Mutations in a minibinder modelled against PilT

The binder covered a largely hydrophobic surface of the twitching motility protein PilT from Mahella. This surface was formed by a central helix, a second helix beside it, and a neighbouring strand and loop, with charged residues around its rim. The structures and binding effects described here all came from computation, and none was measured.

Target sequence: MLNVIFGETGSGKTKKMIDMANKAAESCKGDIVFIDDGKRYMYDLIHQVRFIDASEFKLDDPRVLYGFLCGIIARDFDIDMIFIDDFLKLVNMELDELDEFFSSLDQLSERIGVRIVADVSASPQNIPAFLNKYLIIEE

Starting binder sequence: GKTLLERFAELLLGAPFDGLDDLREAGLEALEEAIENGELDEEDDSDEADEAFRKVVVDAAEEYIENQ

Predicted complex (target, then binder):
């Protein structure tokens, strides 16, 4: 299942992602993976979380990011969750271009039993309709 | 059980993107060559080996896309 944390820059999405990853690592039996563009948040994660720095990769095509994720999963059979921080910055794409890609991630997630949580920073005035089915409802 | 190459191939199977079958083949060829040349070791489970595996996959994908 693909879940998306949506909000404006500075809304606390990365802290929420980190809190979710740390909590999951304490409760899940499998591995928790956290993907970020650089290492600035690496020390905010507890040591059980597997941190992956994507900053040396040019993941500006969703097919490349998909292969990147498959490479991670191929090497680790026990992943329960994958967190992807600052998703649009990582792939360098516009949100309205990602419908098929999010559908592909959701299908992959369901097929292999790995939850994928992506944090998306964008203007709230024009949320594409396709995103609604992935949104994590917050109070 | 399954080899790393077989698992990687299965993860890409059935993806809805156009051209993903060719991308899968490019990645598999690059991984096979890297293992044959000793650049990757399937028995090495270190973080460095994981990163090397991901680099081979990503580099192959970028090269394939650049040549389209």
């Amino acid at each position: 299942m693909l879940n998306v944390i949506f909000g404006e820059t500075g809304s606390g999405k990365t802290k929420k992602m980190i809190d979710m990853a740390n909590k999951a690592a304490e409760s899940c039996k499998g591995d928790i993976v956290f993907i970020d563009d650089g290492k600035r948040y690496m020390y905010d994660l507890i040591h059980q979380v597997r941190f992956i720095d994507a900053s040396e990769f040019k993941l500006d095509d969703p097919r490349v990011l998909y292969g990147f994720l498959c490479g991670i999963i191929a090497r680790d059979f026990d992943i329960d969750m994958i967190f992807i921080d600052d998703f649009l910055k990582l792939v360098n794409m516009e949100l309205d271009e990602l419908d098929e890609f999010f559908s592909s991630l959701d299908q992959l997630s369901e097929r292999i039993g790995v939850r994928i949580v992506a944090d998306v920073s964008a203007s709230p005035q024009n949320i594409p309709a396709f995103l609604n089915k992935y949104l994590i409802i917050e109070e | 059980g399954k080899t790393l190459l077989e698992r990687f191939a299965e993860l890409l199977l059935g993806a809805p993107f156009d051209g993903l079958d060719d991308l899968r083949e490019a990645g598999l060829e690059a991984l096979e060559e890297a293992i044959e040349n000793g650049e990757l070791d399937e028995e090495d489970d270190s973080d460095e080996a994981d990163e090397a595996f991901r680099k081979v996959v990503v580099d192959a994908a970028e090269e394939y896309i650049e040549n389209q």

The starting design was a 68-residue minibinder of three helices. Its first and third helices lay along the target's central helix, which ran from Pro62 to Arg75, while the loop after its first helix reached the target's Phe101 and Ser104. Each variant was built on the working design, the best obtained up to that point, and was compared with it.

(1) The first variant carried glutamate in place of Asp18, a binder loop residue that only grazed the target's Arg63. It performed on a par with the working design in silico and was not kept. Glu18 brushed the target's Arg63 and Glu100, so the longer side chain probably remained too peripheral to matter.

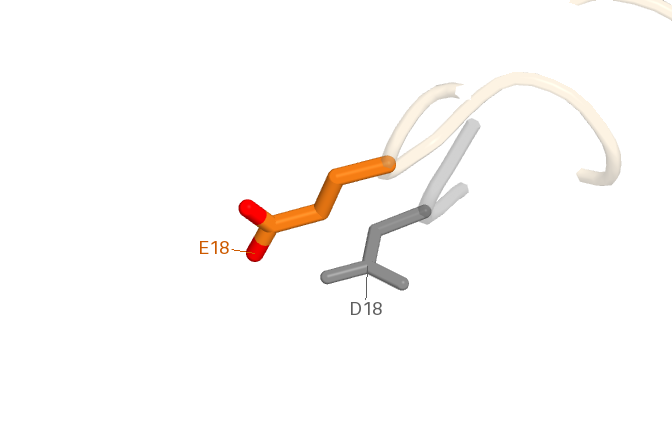
Glutamate in place of Asp18, with the old side chain gray and the new one orange; target residues, blue in these close-ups, are too distant to be drawn here. Dashes in these pictures mark polar contacts in a single prediction; the discussion ignores those that don't recur across predictions.

(2) Isoleucine in place of Leu12 was combined with lysine in place of Leu20. Both leucines, from the binder's first and second helices respectively, had rested on the target's Tyr66, and Leu12 also on Cys70. The pair underperformed in silico and was dropped. No reliable binding arrangement emerged. Either a branch close to the backbone or a new charge could have disturbed the packing around Tyr66.

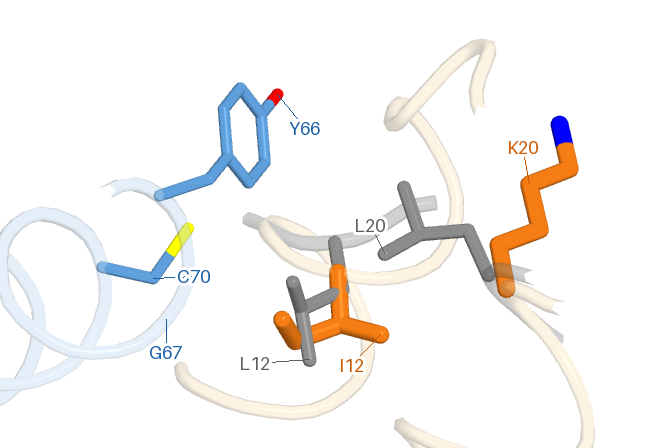
Isoleucine in place of Leu12 and lysine in place of Leu20, with target Tyr66, Gly67 and Cys70.

(3) The next variant had histidine in place of Phe8 and leucine in place of Phe53. Phe8, in the first helix, had covered the target's Cys70 and Gly71, and Phe53, in the third, Gly71 and Arg75. In silico, it underperformed by a wide margin, and the binder could not be placed with confidence. Glycine leaves a hollow on a helix surface that smaller side chains may have failed to fill, although the two mutations could not be judged separately.

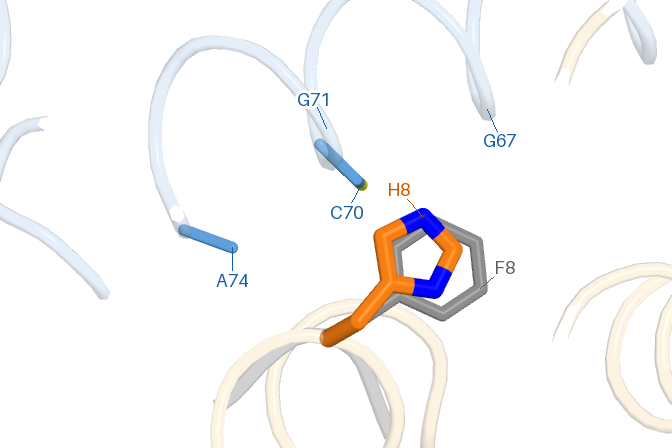
Histidine in place of Phe8, with target Gly67, Cys70, Gly71 and Ala74.

(4) Glutamine was tried in place of Glu51, a third-helix residue whose negative charge lay near that of the target's Glu56. This variant heavily underperformed in silico, and its position on the target was uncertain. Removing a repulsion would ordinarily be expected to help, so the contacts did not explain the result.

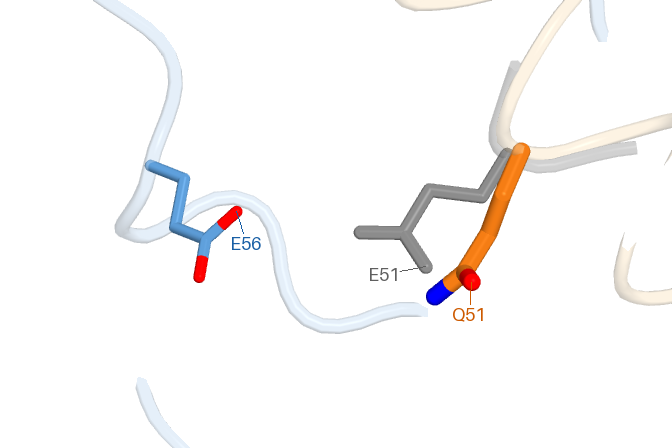
Glutamine in place of Glu51, overlaid on the earlier design's pose, with target Glu56.

(5) Tyrosine was introduced in place of Val58, which projected from the third helix into a pocket lined by the target's Phe57, Leu59, Val64 and Phe68. The variant underperformed severely in silico and yielded no trustworthy complex. A pocket that accommodated valine probably lacked room for an aromatic ring and its hydroxyl.

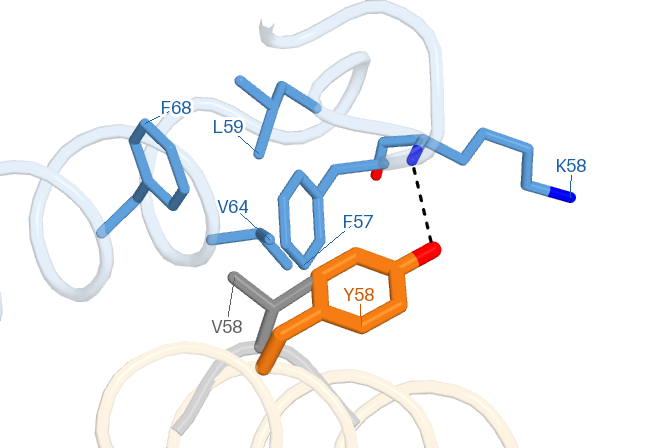
Tyrosine in place of Val58, with target Phe57, Lys58, Leu59, Val64 and Phe68.

(6) Methionine in place of Leu11 was paired with glutamate in place of Asp18, the loop residue near the target's Arg63. Leu11, in the first helix, had packed against the target's Cys70, Ile73, Ala74 and Ile112, with its backbone hydrogen-bonded to Arg111. Performance in silico was essentially unchanged, and neither mutation was retained. Met11 preserved those contacts, reached the target's Leu108 and added a backbone hydrogen bond to Tyr66, while Glu18 stayed marginal. The binder's Ala15 lost its packing on the target's Tyr66, however, and its Phe17 exchanged Ser104 for Pro62, so gains and losses may have cancelled.

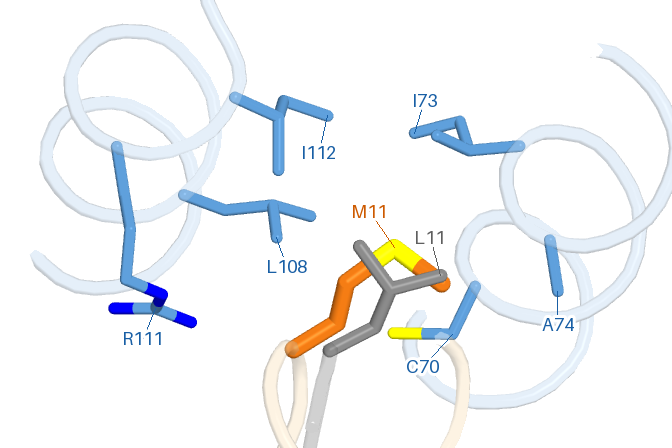
Methionine in place of Leu11, with target Cys70, Ile73, Ala74, Leu108, Arg111 and Ile112.

(7) This variant had tryptophan in place of Ala49, a third-helix residue in slight contact with the target's Arg75. It greatly underperformed the working design in silico, with no dependable placement. The bulky indole may have crowded the binder residues gathered around that arginine.

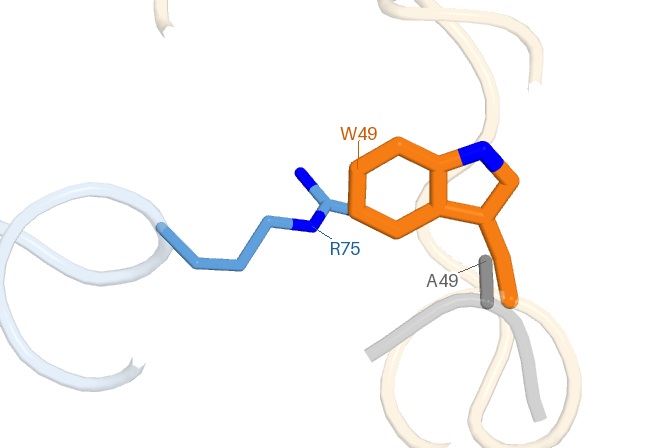
Tryptophan in place of Ala49, with target Arg75.

(8) Asparagine was tested in place of Asp44, a loop residue whose backbone was hydrogen-bonded to the target's Arg75. The two designs were about level in silico, and the aspartate stayed. Asn44 kept the bond, as might be expected of a main-chain interaction. A new salt bridge between the binder's Glu66 and the target's Lys58 brought no evident benefit.

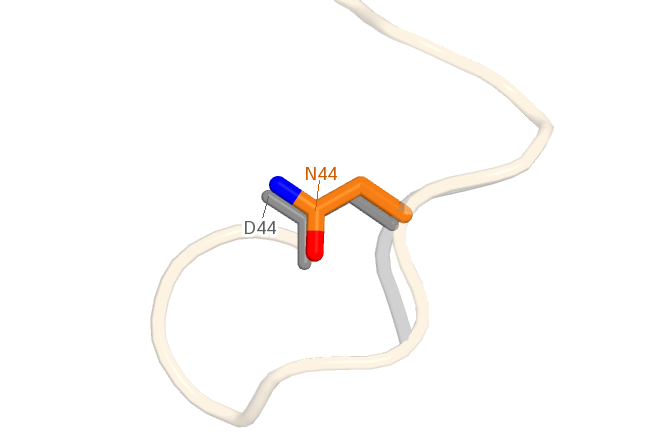
Asparagine in place of Asp44, with no target residue near enough to be drawn.

(9) Phenylalanine was put in place of Leu13, which followed the first helix and bonded to the target's Arg111 through its backbone. The variant neither outperformed nor underperformed appreciably in silico, and it was set aside. Phe13 made the same hydrogen bond and nothing more, suggesting that its ring found no target surface to cover.

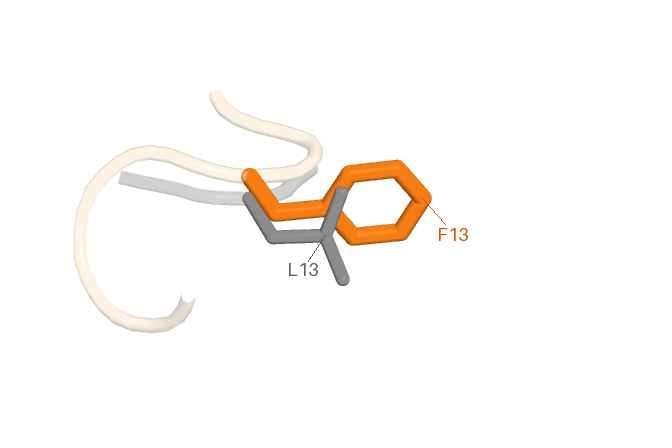
Phenylalanine in place of Leu13, with no target residue within drawing range.

(10) Proline was tried in place of Leu11, which lay against the target's Cys70, Ile73, Ala74 and Ile112 and made a backbone hydrogen bond to Arg111. This variant outperformed the working design in silico and replaced it. Pro11 packed on the target's Cys70 and Leu108, and its backbone bonded to Tyr66 as well as Arg111. The binder's Arg7 gained a hydrogen bond to the backbone of the target's Ala74, and its Pro16 met Gln107. Binder Phe17 traded packing on Ser104 for a backbone hydrogen bond to it, and Ala15 lost contact with Tyr66. Methionine had also made the Tyr66 bond without benefit, so the advantage more plausibly came from the rigid ring reshaping the end of the helix and the following loop.

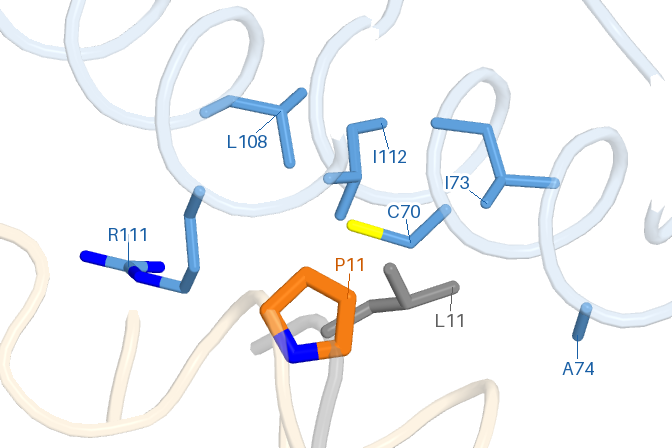
Proline in place of Leu11, with target Cys70, Ile73, Ala74, Leu108, Arg111 and Ile112.

(11) Serine in place of Phe8 was combined with isoleucine in place of Asp44. Phe8 now rested on the target's Cys70, and the backbone of Asp44 still bonded to Arg75. The combination underperformed sharply in silico and gave no credible complex. Losing the ring may have left a cavity, but isoleucine could also have distorted a loop that had tolerated asparagine.

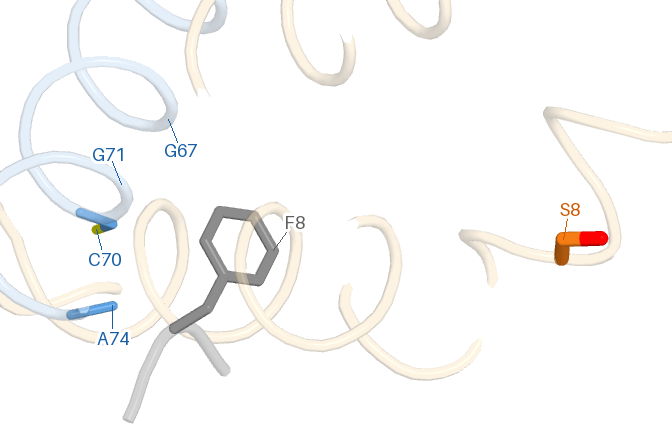
Serine in place of Phe8, overlaid on the earlier design's pose, with target Gly67, Cys70, Gly71 and Ala74.

(12) Methionine was introduced in place of Ser46, a loop residue just before the third helix that lightly touched the target's Arg75. In silico the variant underperformed badly, and its docking was unresolved. So faint a contact could hardly account for this, and the serine may instead have supported the binder's own loop.

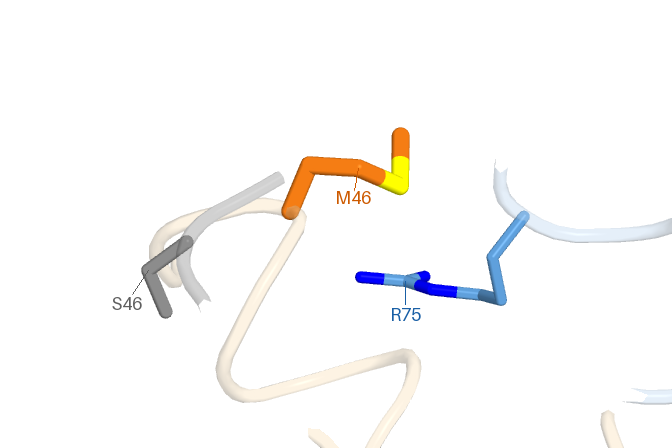
Methionine in place of Ser46, overlaid on the earlier design's pose, with target Arg75.

(13) The next variant carried tryptophan in place of Phe8, the first-helix residue lying on the target's Cys70. It outperformed the working design in silico, and the mutation was carried forward. Trp8 kept that packing and added a hydrogen bond to the backbone of the target's Gly67. The binder's Leu4 gained contact with the target's Ala74, while its Phe53 lost it. The indole probably suited this site because it offered both a broad face and an NH donor for a carbonyl left accessible by glycine. The smaller histidine and serine had appeared only in underperforming pairs, which was consistent with a need for bulk.

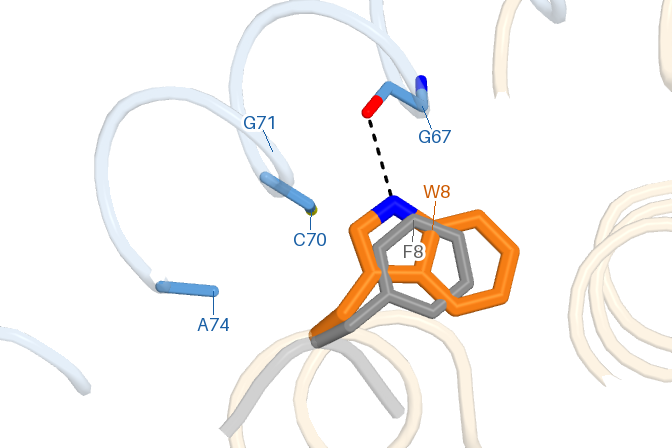
Tryptophan in place of Phe8, with target Gly67, Cys70, Gly71 and Ala74.

(14) Aspartate was tested in place of Leu23, which packed from the second helix against the target's Arg63. The variant underperformed in silico by a large margin. Asp23 scarcely reached the arginine and formed no salt bridge. Nonpolar packing against the arginine's long side chain was apparently worth more than a nearby opposite charge.

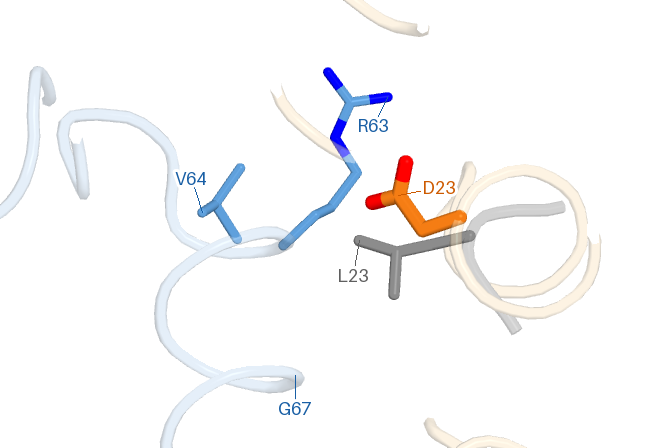
Aspartate in place of Leu23, with target Arg63, Val64 and Gly67.

(15) Glutamate was put in place of Asp50, a third-helix residue that both packed against the target's Arg75 and formed a salt bridge with it. In silico, this variant strongly underperformed. Glu50 paired with the target's Arg50 and lost its hold on Arg75. The charge was conserved, so the extra methylene had probably carried the carboxylate past its more useful partner.

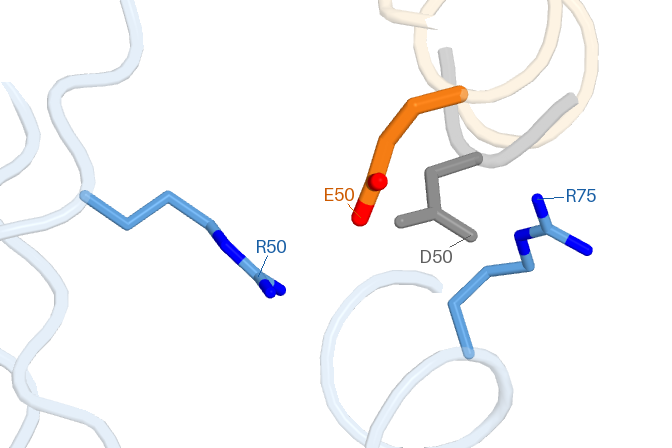
Glutamate in place of Asp50, with target Arg50 and Arg75.

(16) Asparagine in place of Ser46 was paired with arginine in place of Ala61. Ser46 had skimmed the target's Arg75, and Ala61, in the third helix, had sat against Val64. The pair underperformed drastically in silico, leaving the binder without a reliable position. Arginine may have been too large for a close nonpolar contact, but replacing Ser46 alone had already proved costly, so the cause could not be assigned.

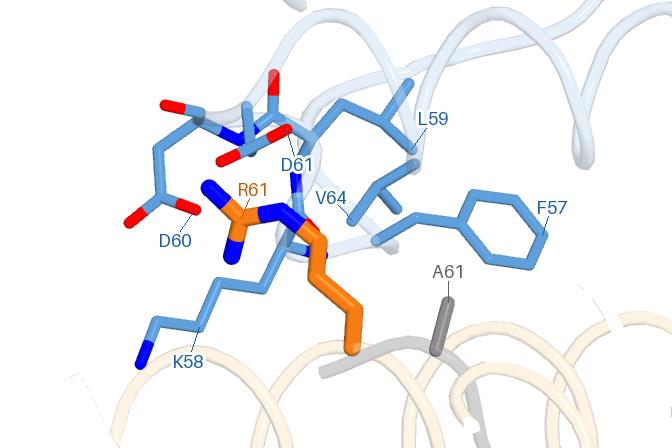
Arginine in place of Ala61, overlaid on the earlier design's pose, with target Phe57, Lys58, Leu59, Asp60, Asp61 and Val64.

(17) Proline was tried in place of Ser46, at the fringe of the target's Arg75. The variant greatly underperformed in silico, and no convincing complex was obtained. Methionine, asparagine and proline had now all featured in large losses, suggesting that the small hydroxyl side chain helped shape the approach to the third helix. The contacts with the target could not establish this.

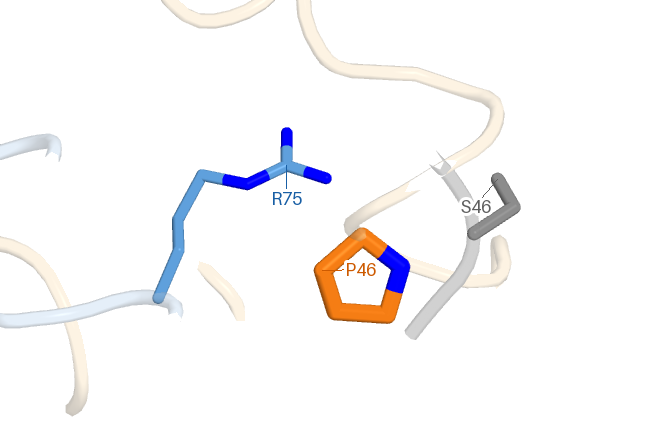
Proline in place of Ser46, with target Arg75.

(18) Phenylalanine in place of Arg54 was combined with asparagine in place of Glu62, both in the third helix. Arg54 had lain against the target's Phe57, Phe68 and Ile72, while Glu62 had touched Lys58 and Val64, near the like charge of Asp60. The variant outperformed in silico and became the working design. Phe54 kept the arginine's contacts and extended to the target's Gly71. Asn62 kept the glutamate's packing, shed the repulsion and hydrogen-bonded to the backbone of the target's Lys58. An aromatic ring in a nonpolar patch and a neutral amide beside an acid were both plausible gains, but neither was tested alone.

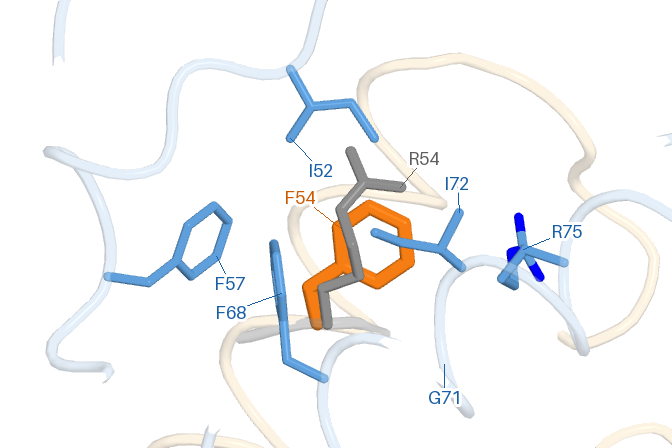
Phenylalanine in place of Arg54, with target Ile52, Phe57, Phe68, Gly71, Ile72 and Arg75.

(19) Glutamine was introduced in place of Phe53, whose ring lay over the target's Gly71 and Arg75. The variant underperformed steeply in silico and was not kept. Gln53 still touched Arg75 and hydrogen-bonded to the backbone of Gly71, but the binder's Leu4 lost its contact with Arg75. The new bond apparently could not replace a flat aromatic surface, a reading that also fitted the earlier pair containing leucine here.

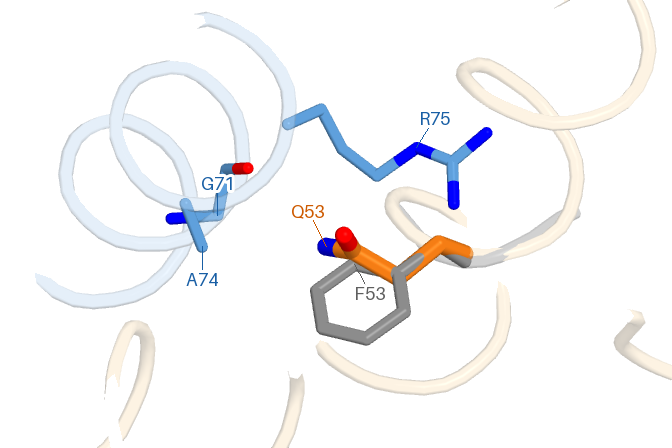
Glutamine in place of Phe53, with target Gly71, Ala74 and Arg75.

The best design overall was variant 18, which carried tryptophan in place of Phe8, proline in place of Leu11, phenylalanine in place of Arg54 and asparagine in place of Glu62. It far outperformed the starting design in silico, and its interface was predicted with confidence.

Final binder sequence: GKTLLERWAEPLLGAPFDGLDDLREAGLEALEEAIENGELDEEDDSDEADEAFFKVVVDAANEYIENQ

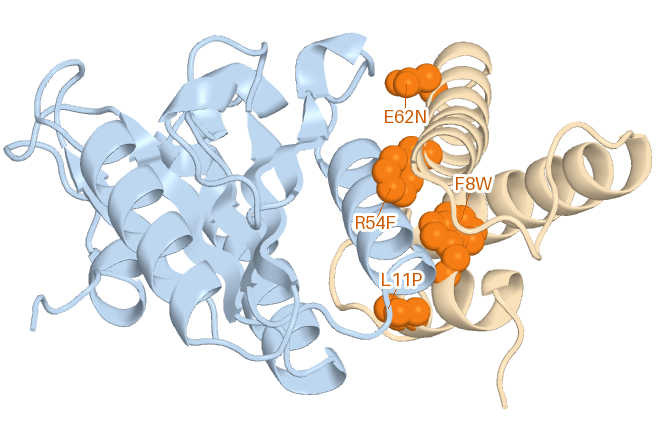
The final complex, with the target pale blue, the binder pale orange and the side chains that differ from the start shown as orange spheres.

Taken together, the predictions favored broad aromatic side chains over the target's central helix. Binder Trp8 covered the target's Cys70 and bonded to Gly67, while binder Phe53 lay over Gly71 and Arg75. Proline was preferred at binder position 11, where the backbone engaged the target's Tyr66 and Arg111. Phe54, against the target's Phe57, Phe68 and Ile72, and Asn62, beside its Lys58, were favored as a pair. The models also supported keeping compact Val58 in the pocket by the target's Leu59 and Val64, Leu23 against its Arg63, and the short Asp50, which in the final complex bridged to both Arg50 and Arg75 of the target. Binder Leu12, Leu20 and Ala61 were supported less directly, having been changed only in pairs.

The predictions disfavored bulky rings at binder positions 49 and 58, trading nonpolar packing for polar groups at 23 and 53, and lengthening the acid at 50. Ser46 and Glu51 were best left alone, for reasons their contacts did not reveal. Conservative changes at binder positions 13, 18 and 44, where contact was marginal or made through the backbone, had little effect on predicted binding.